Substitutions in a minibinder directed at SEC22a

The target was the vesicle-trafficking protein SEC22a: MSMILSASVIRVRDGLPLSASTDNEQGTGVQECRKYFKMLSRKLAQFPDRCTLKSGHYNINFISSLGVSYMMLCTENYPNVLAFSFLDELQKEFITTYNMMKTNTAVRPYCFIEFDNFIQRTKQRYNNPRSLSTKINLSDMQTEIKLRPPYQISMCELGSANGVTSAFSVDYKGAGKISSGEFWISVTLF

The starting binder was a 66-residue miniprotein: NSYYEEEMAEVLIKAIDRAKKEGLKSFEIRFESKKDLKEFEDFIEDSDRWNYLLAETKGKTLIIEI

A model of the two together, with the target as the first chain:
Amino acid sequence: MSMILSASVIRVRDGLPLSASTDNEQGTGVQECRKYFKMLSRKLAQFPDRCTLKSGHYNINFISSLGVSYMMLCTENYPNVLAFSFLDELQKEFITTYNMMKTNTAVRPYCFIEFDNFIQRTKQRYNNPRSLSTKINLSDMQTEIKLRPPYQISMCELGSANGVTSAFSVDYKGAGKISSGEFWISVTLF
Amino acid sequence: NSYYEEEMAEVLIKAIDRAKKEGLKSFEIRFESKKDLKEFEDFIEDSDRWNYLLAETKGKTLIIEI
Repeated sequence: MSMILSASVIRVRDGLPLSASTDNEQGTGVQECRKYFKMLSRKLAQFPDRCTLKSGHYNINFISSLGVSYMMLCTENYPNVLAFSFLDELQKEFITTYNMMKTNTAVRPYCFIEFDNFIQRTKQRYNNPRSLSTKINLSDMQTEIKLRPPYQISMCELGSANGVTSAFSVDYKGAGKISSGEFWISVTLF
Repeated sequence: NSYYEEEMAEVLIKAIDRAKKEGLKSFEIRFESKKDLKEFEDFIEDSDRWNYLLAETKGKTLIIEI
């Protein structure tokens, strides 16, 4: 089955999710790819502005521009041209709707609630072949992909740690009791 | 079970706030049992508010990246 499963808008500098579609889980192994999606979200600044990660029966594709990334999870047979056309459509609507001050100052995850609906409607359209029969921009996207193919991320690059150590520890004993000892503070490398 | 969820959320709120104030990207939660760790991990994964967190298990410790 060929489809887009979910999509998110993510701030590049810290991986904060700004907006997301509902997640229509429809397959085996999708939970592992959701973890890779979170891992990629935290490493966006290390990668080129157009990328694909292939994992099992799924692909994760993203584009980044001006400190914001648009990321989607799809089945492995979902056409590349449609995947990046979808992401391009999200980008164009997002930058038209919100200024950079709103994205730079966001604190709470998923706080762009109105954009969730746009992602969801656009995902549904790209998952319906009849809705796509009149798309004009596919020729332009096909040319863009031919001239600038997305970078293929390896699993090795995804799992690479950059020497960040844990900062402190808290103890959890259930029922709201935290032991007064054993806070471990590590220096975060700058 | 909902008051346990409030307690778990309070741990996350305080730890995330402390990490942000100190300029840190991660913290650890140490548990007395793997059962308590699993319950906490499930709370994170099942919560719309918290499921963006990347959690890794190491023994009886949950390592959380913000």

All structures and binding outcomes described here were predicted by computation, and none was measured.

1. Isoleucine in place of Val11, with phenylalanine in place of Leu54, yielded a binder predicted to grip the target less firmly than the starting design. Val11, in the first helix, had packed against target Tyr172, and Leu54, in the second strand, against target Lys35, Met39 and Arg42. The candidate could not be placed reliably, so neither enlargement could be singled out.

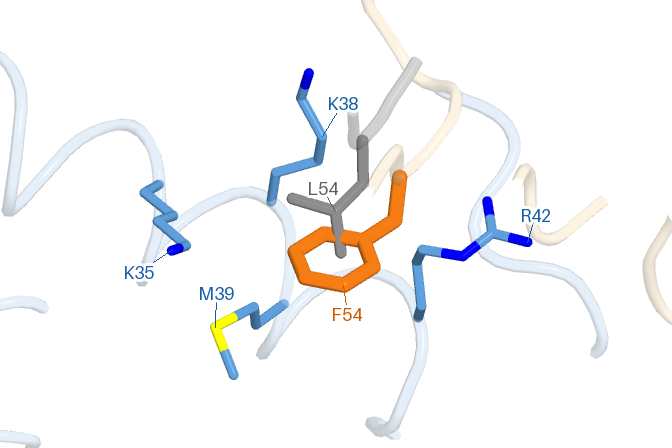
Phenylalanine (orange) in place of Leu54 (gray), with target Lys35, Lys38, Met39 and Arg42 (blue). Here and below, any dashes link polar atoms that lie close in one sampled model; the text follows the consensus of the predictions, so the two can differ.

2. With histidine in place of Glu7, predicted affinity stayed about where it was. In the first helix, the glutamate had rested on target Ala175, whereas histidine packed against target Tyr172 and hydrogen-bonded to the backbone of target Lys173. These contacts brought no clear benefit, and the starting sequence remained the working design.

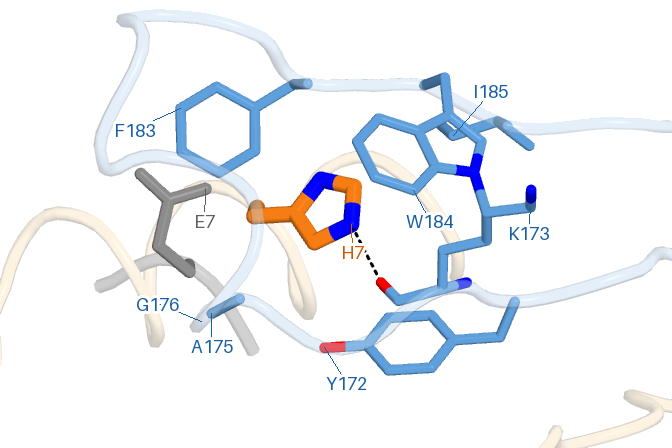
Histidine in place of Glu7, near target Tyr172, Lys173 and Ala175.

3. The variant with asparagine in place of Ala15 and aspartate in place of Glu28 gained predicted affinity. Asn15, in the first helix, kept alanine's contact with target Phe168 and also reached Val170. Asp28, in the first strand, preserved the backbone hydrogen bonds to those two residues and a hydrogen bond to target Ser169. Fuller packing may have helped, although neither substitution was tested alone. This became the working design.

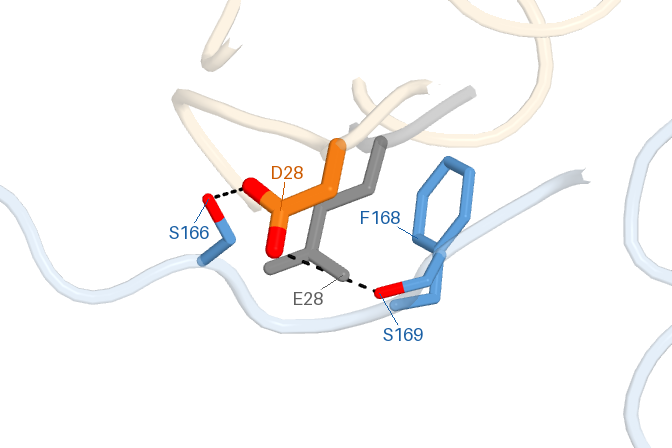
Aspartate in place of Glu28, beside target Ser166, Phe168 and Ser169.

4. With histidine in place of Arg30 and aspartate in place of Leu53, predicted affinity seemed far lower than that of the working design. Arg30 had paired its backbone with target Val170 and Tyr172, while the backbone of loop residue Leu53 had bonded to target Lys38. Two separate contact regions were altered, and no dependable complex emerged to show which had suffered.

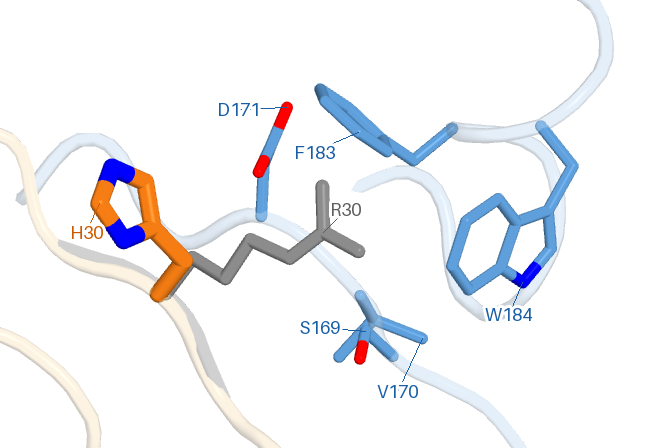
Histidine in place of Arg30, overlaid on the earlier design's pose, with target Ser169, Val170 and Asp171.

5. For phenylalanine in place of Leu24 and tryptophan in place of Arg30, the verdict was that predicted binding deteriorated sharply. Leu24 had packed on target Phe168 from a loop, and Arg30 had lain along the target strand. The larger rings may have been hard to accommodate, but the binding mode was too uncertain to tell.

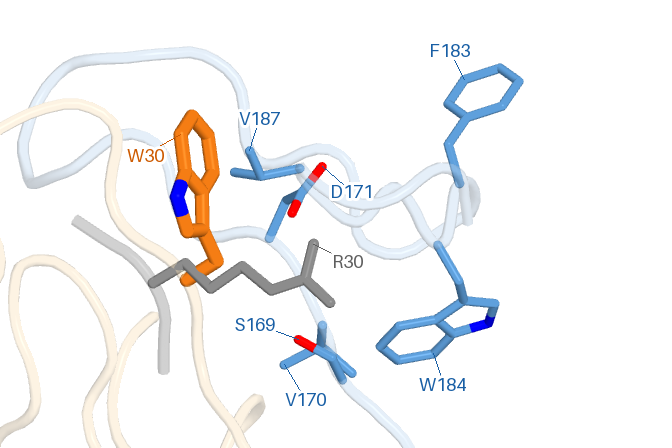
Tryptophan in place of Arg30, near target Ser169, Val170 and Asp171.

6. Glutamine in place of Glu32 yielded a binder expected to hold the target less firmly than the working design. This loop glutamate had only grazed target Tyr172 and Lys173, and the candidate had no trustworthy pose. Losing a negative charge near the lysine might have mattered, but such faint contacts did not explain the decline.

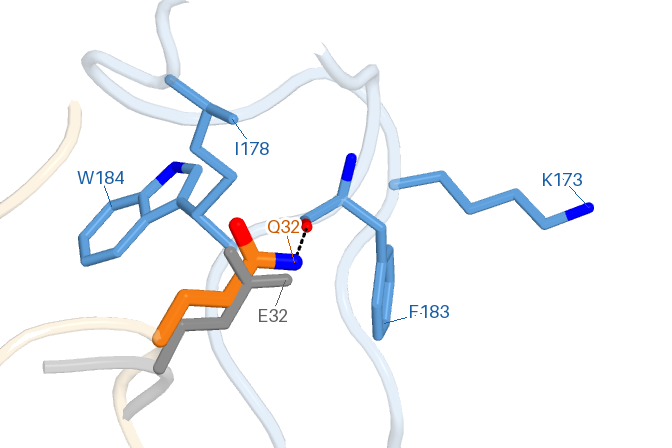
Glutamine in place of Glu32, with target Lys173, Ile178, Phe183 and Trp184.

7. With glutamate in place of Asp48, computed affinity was essentially unchanged. Both acidic loop residues merely brushed target Tyr110, so the extra methylene group offered little that was new. The substitution was not retained.

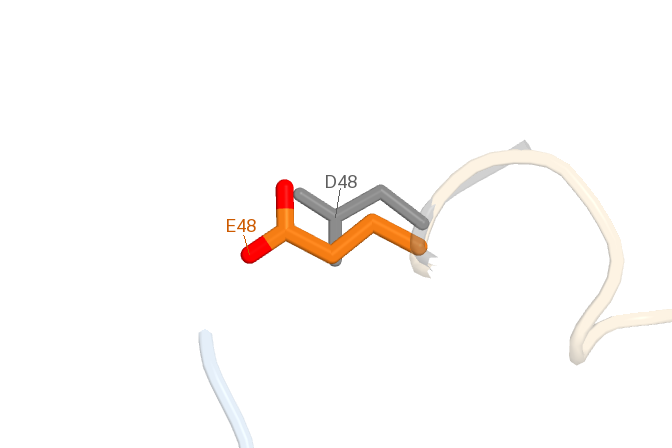
Glutamate in place of Asp48, with no target residue close enough to be drawn.

8. The variant with lysine in place of Asn15 and methionine in place of Leu54 lost much of its predicted affinity. Asn15 had packed on target Phe168 and Val170, and Leu54 on target Met39, Arg42 and Ala161. A charge beside the two nonpolar strand residues could have been costly, but without a credible pose this could not be separated from the effect of methionine.

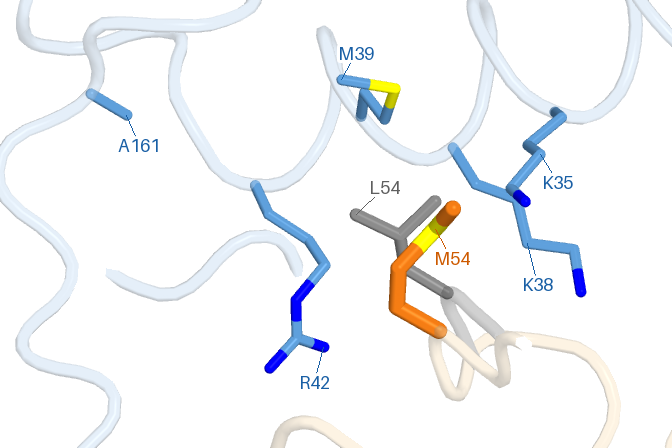
Methionine in place of Leu54, among target Lys35, Lys38, Met39, Arg42 and Ala161.

9. With methionine in place of Asn15 and aspartate in place of Glu45, modelled affinity appeared far below that of the working design. Glu45, in the second helix, had made only glancing contact with target Lys38, and the new complex was unresolved. Both long replacements for Asn15 had now fared badly, suggesting limited room by target Phe168 and Val170, although each came with a second substitution.

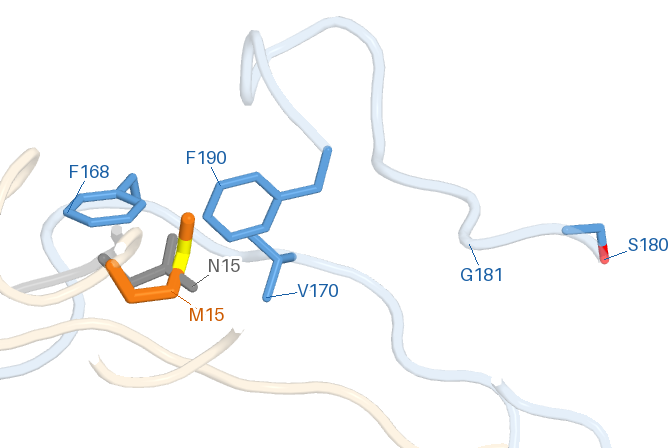
Methionine in place of Asn15, near target Phe168 and Val170.

10. Histidine in place of Glu7 was tried again, now alongside Asn15 and Asp28, and predicted binding improved. Glu7 had scarcely reached target Ala175 and Gly176, whereas histidine again packed on target Tyr172 and bonded to the Lys173 backbone. Its ring, both aromatic and polar, plausibly suited this site, though the contacts did not reveal why it had been neutral earlier. His7 joined the working design.

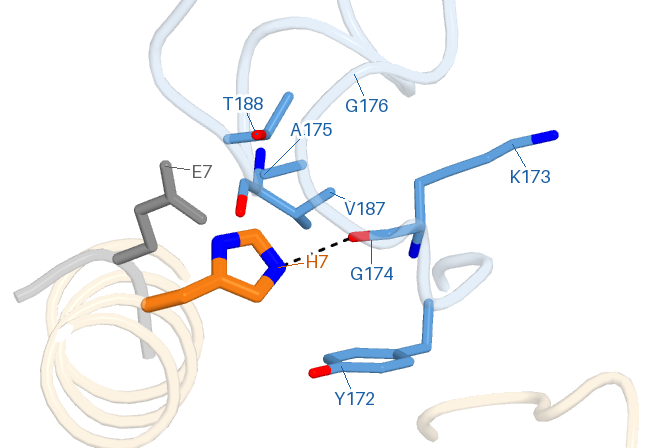
Histidine in place of Glu7, beside target Tyr172, Lys173, Gly174 and Ala175.

11. Isoleucine in place of Asp48, with glutamine in place of Leu53, yielded a binder predicted to grip far less firmly than the working design. Asp48 had lain at the fringe of target Tyr110, and Leu53 had bonded to target Lys38 through its backbone. No reliable pose was found. As in candidate 4, a polar residue at position 53 accompanied a large loss, hinting that leucine supported the loop's shape.

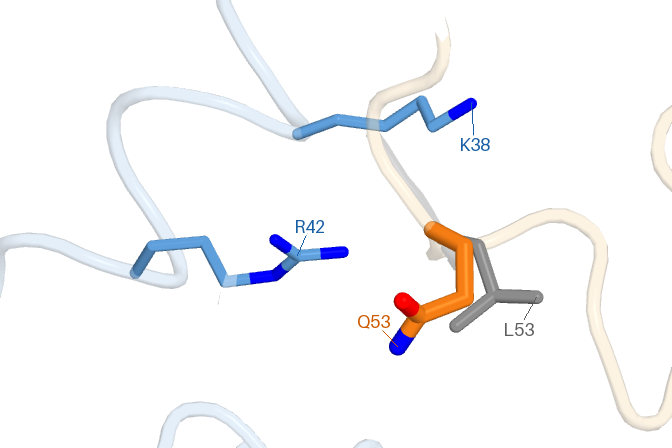
Glutamine in place of Leu53, near target Lys38 and Arg42.

12. With methionine in place of Tyr52, predicted affinity fell. From its loop, the tyrosine had packed on target Pro17, Pro109 and Tyr110 and made a backbone hydrogen bond to target Arg42. Methionine kept only the proline contacts, although binder Asn51 now reached Tyr110. A flat ring probably fitted this ring-lined patch better than a flexible chain.

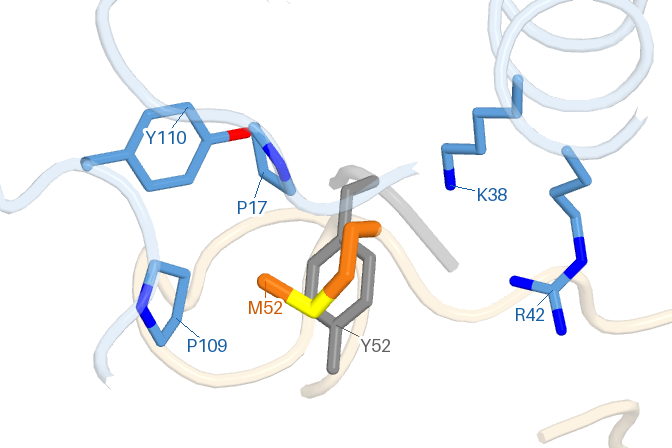
Methionine in place of Tyr52, with target Pro17, Lys38, Arg42, Pro109 and Tyr110.

13. The variant with isoleucine in place of Phe27 lost a great deal of computed affinity. Both first-strand residues packed on target Phe168, while elsewhere binder Tyr52 lost touch with target Tyr110. These changes hardly accounted for so large a drop. The aromatic ring may have fitted Phe168 more closely or braced the binder's own core.

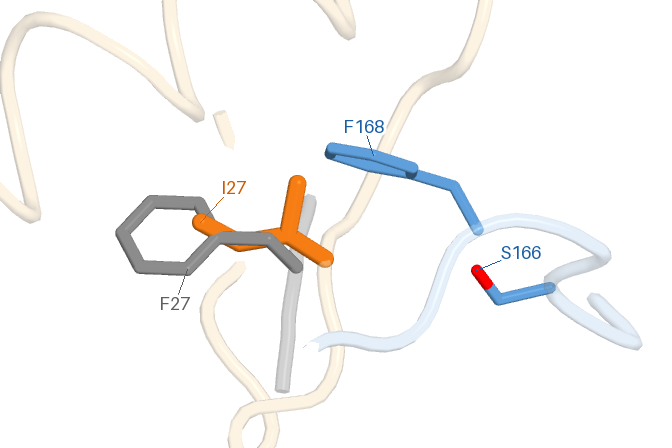
Isoleucine in place of Phe27, near target Ser166 and Phe168.

14. With tryptophan in place of Glu10 and histidine in place of Arg30, predicted affinity seemed lower than that of the working design. In the first helix, Trp10 reached target Leu189 where glutamate had had no steady partner. His30 kept the backbone pairing but gave up arginine's packing on target Ser169 and Asp171 and its salt bridge to Asp171. Shorter and mostly uncharged, histidine was a likely contributor to the loss.

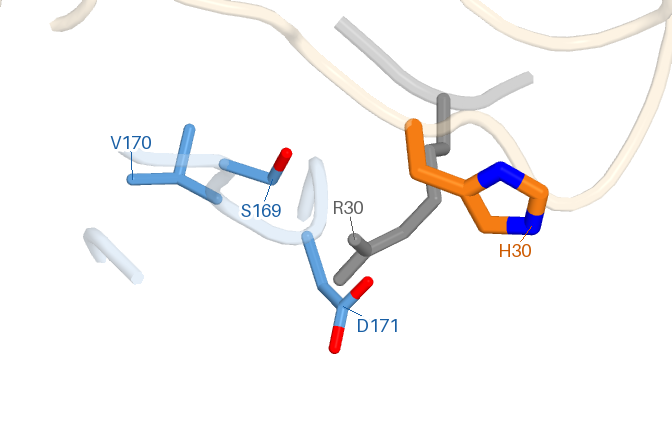
Histidine in place of Arg30, beside target Ser169, Val170 and Asp171.

15. For lysine in place of Arg18 and methionine in place of Tyr52, the upshot was that modelled binding deteriorated greatly. Lys18, in the first helix, still packed on target Phe168, but Met52 retained only target Pro17. The loss exceeded that with methionine alone, suggesting that arginine's flat guanidinium group had also been useful.

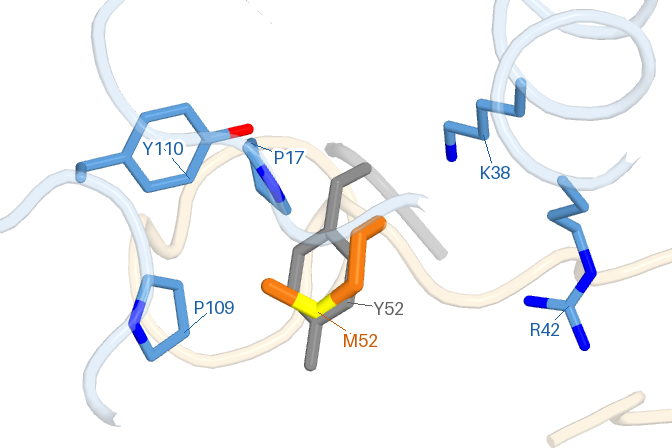
Methionine in place of Tyr52, near target Pro17, Pro109 and Tyr110.

16. Arginine in place of Tyr52, with tyrosine in place of Ile63, yielded a binder expected to hold far less firmly than the working design. Tyr52 had occupied the target's proline-rich patch, while Ile63, in the third strand, had made no lasting target contact. The candidate's position was indeterminate. Losing the ring beside the prolines or disturbing the binder's fold could each have been responsible.

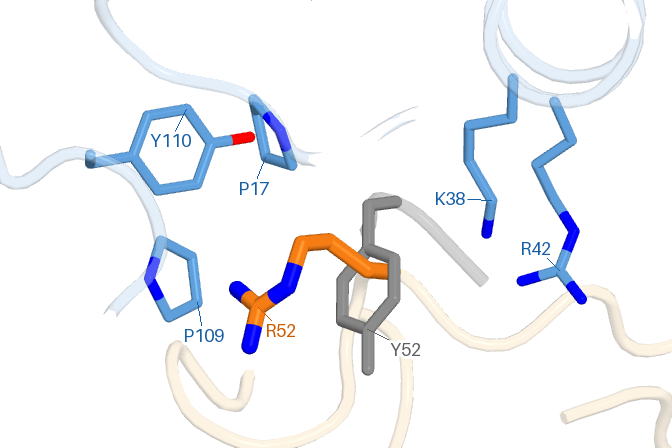
Arginine in place of Tyr52, with target Pro17, Lys38, Arg42, Pro109 and Tyr110.

17. With phenylalanine in place of Val11 and arginine in place of Asp48, predicted affinity rose. Phe11 spread across target Val170, Asp171 and Tyr172, where valine had touched only the last. Arg48 formed a salt bridge with target Asp116, which an acidic residue could not do, and packed on target Tyr110 as binder Tyr52 left it. Either substitution might have supplied the gain, and both entered the working design.

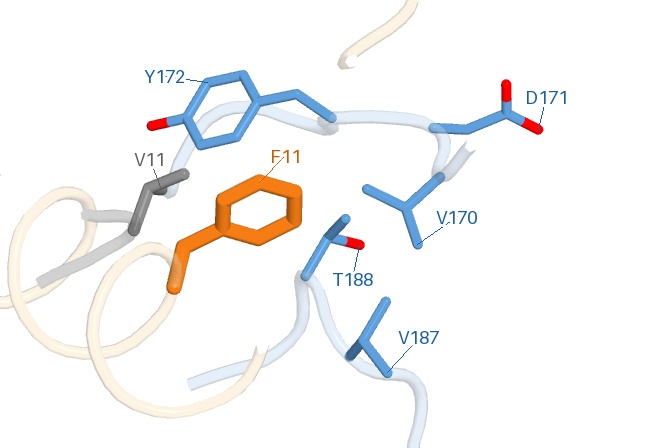
Phenylalanine in place of Val11, beside target Val170, Asp171 and Tyr172.

18. The variant with glutamine in place of Phe27 and leucine in place of Glu45 lost predicted affinity heavily. Gln27 touched target Val170 instead of Phe168, and binder Asn15 and Ala19 also lost contact with Phe168. Leu45 could not reproduce glutamate's salt bridge to target Lys38. Both changes may have counted, though the result agreed with the earlier cost of removing Phe27.

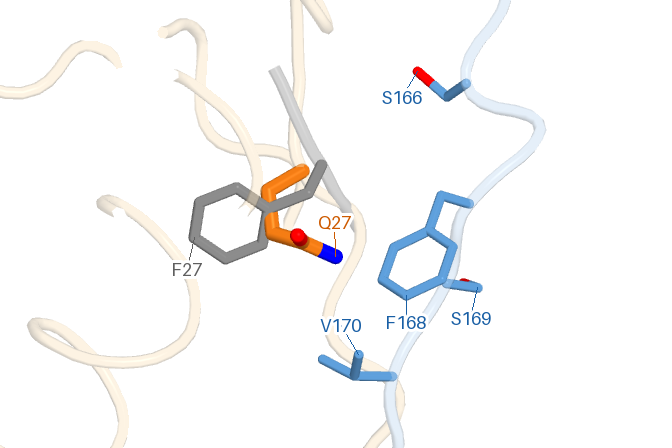
Glutamine in place of Phe27, near target Ser166, Phe168, Ser169 and Val170.

The best design was candidate 17, which carried His7, Phe11, Asn15, Asp28 and Arg48 and was predicted to bind far better than the starting design, through a confidently modelled interface: NSYYEEHMAEFLIKNIDRAKKEGLKSFDIRFESKKDLKEFEDFIEDSRRWNYLLAETKGKTLIIEI

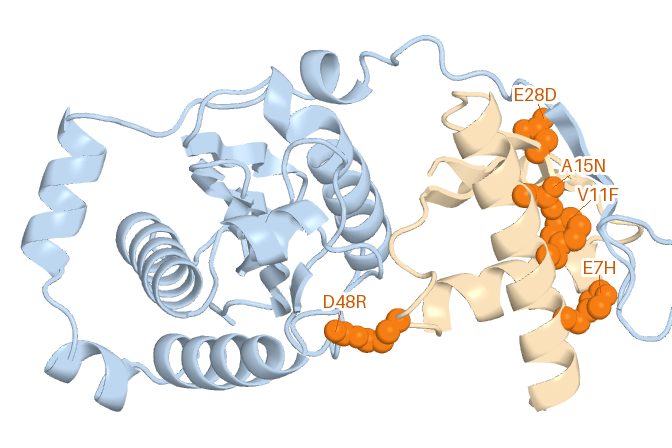
The final complex, with the target in pale blue, the binder in pale orange and the side chains that differ from the start as orange spheres.

The predictions favored a binder that engaged two regions of SEC22a. At the target strand from Phe168 to Tyr172, binder residues 28 and 30 supplied backbone pairing, with arginine at 30 also meeting Asp171. Phenylalanine at 27, compact asparagine at 15, Arg18 and Leu24 surrounded target Phe168, while rings at binder positions 7 and 11 packed on target Tyr172.

In the second region, the models favored tyrosine at 52 against target Pro17 and Pro109, arginine at 48 toward target Asp116, glutamate at 45 toward target Lys38, and leucines at 53 and 54 by the target helix bearing Lys38 and Arg42. The clearest changes to avoid, each tested alone, were isoleucine at 27, methionine at 52 and glutamine at 32. Long side chains at 15, polar ones at 53 and replacements for Arg30 also looked unfavorable, but that evidence came only from paired substitutions, as did the support for Phe11, Asn15, Asp28 and Arg48.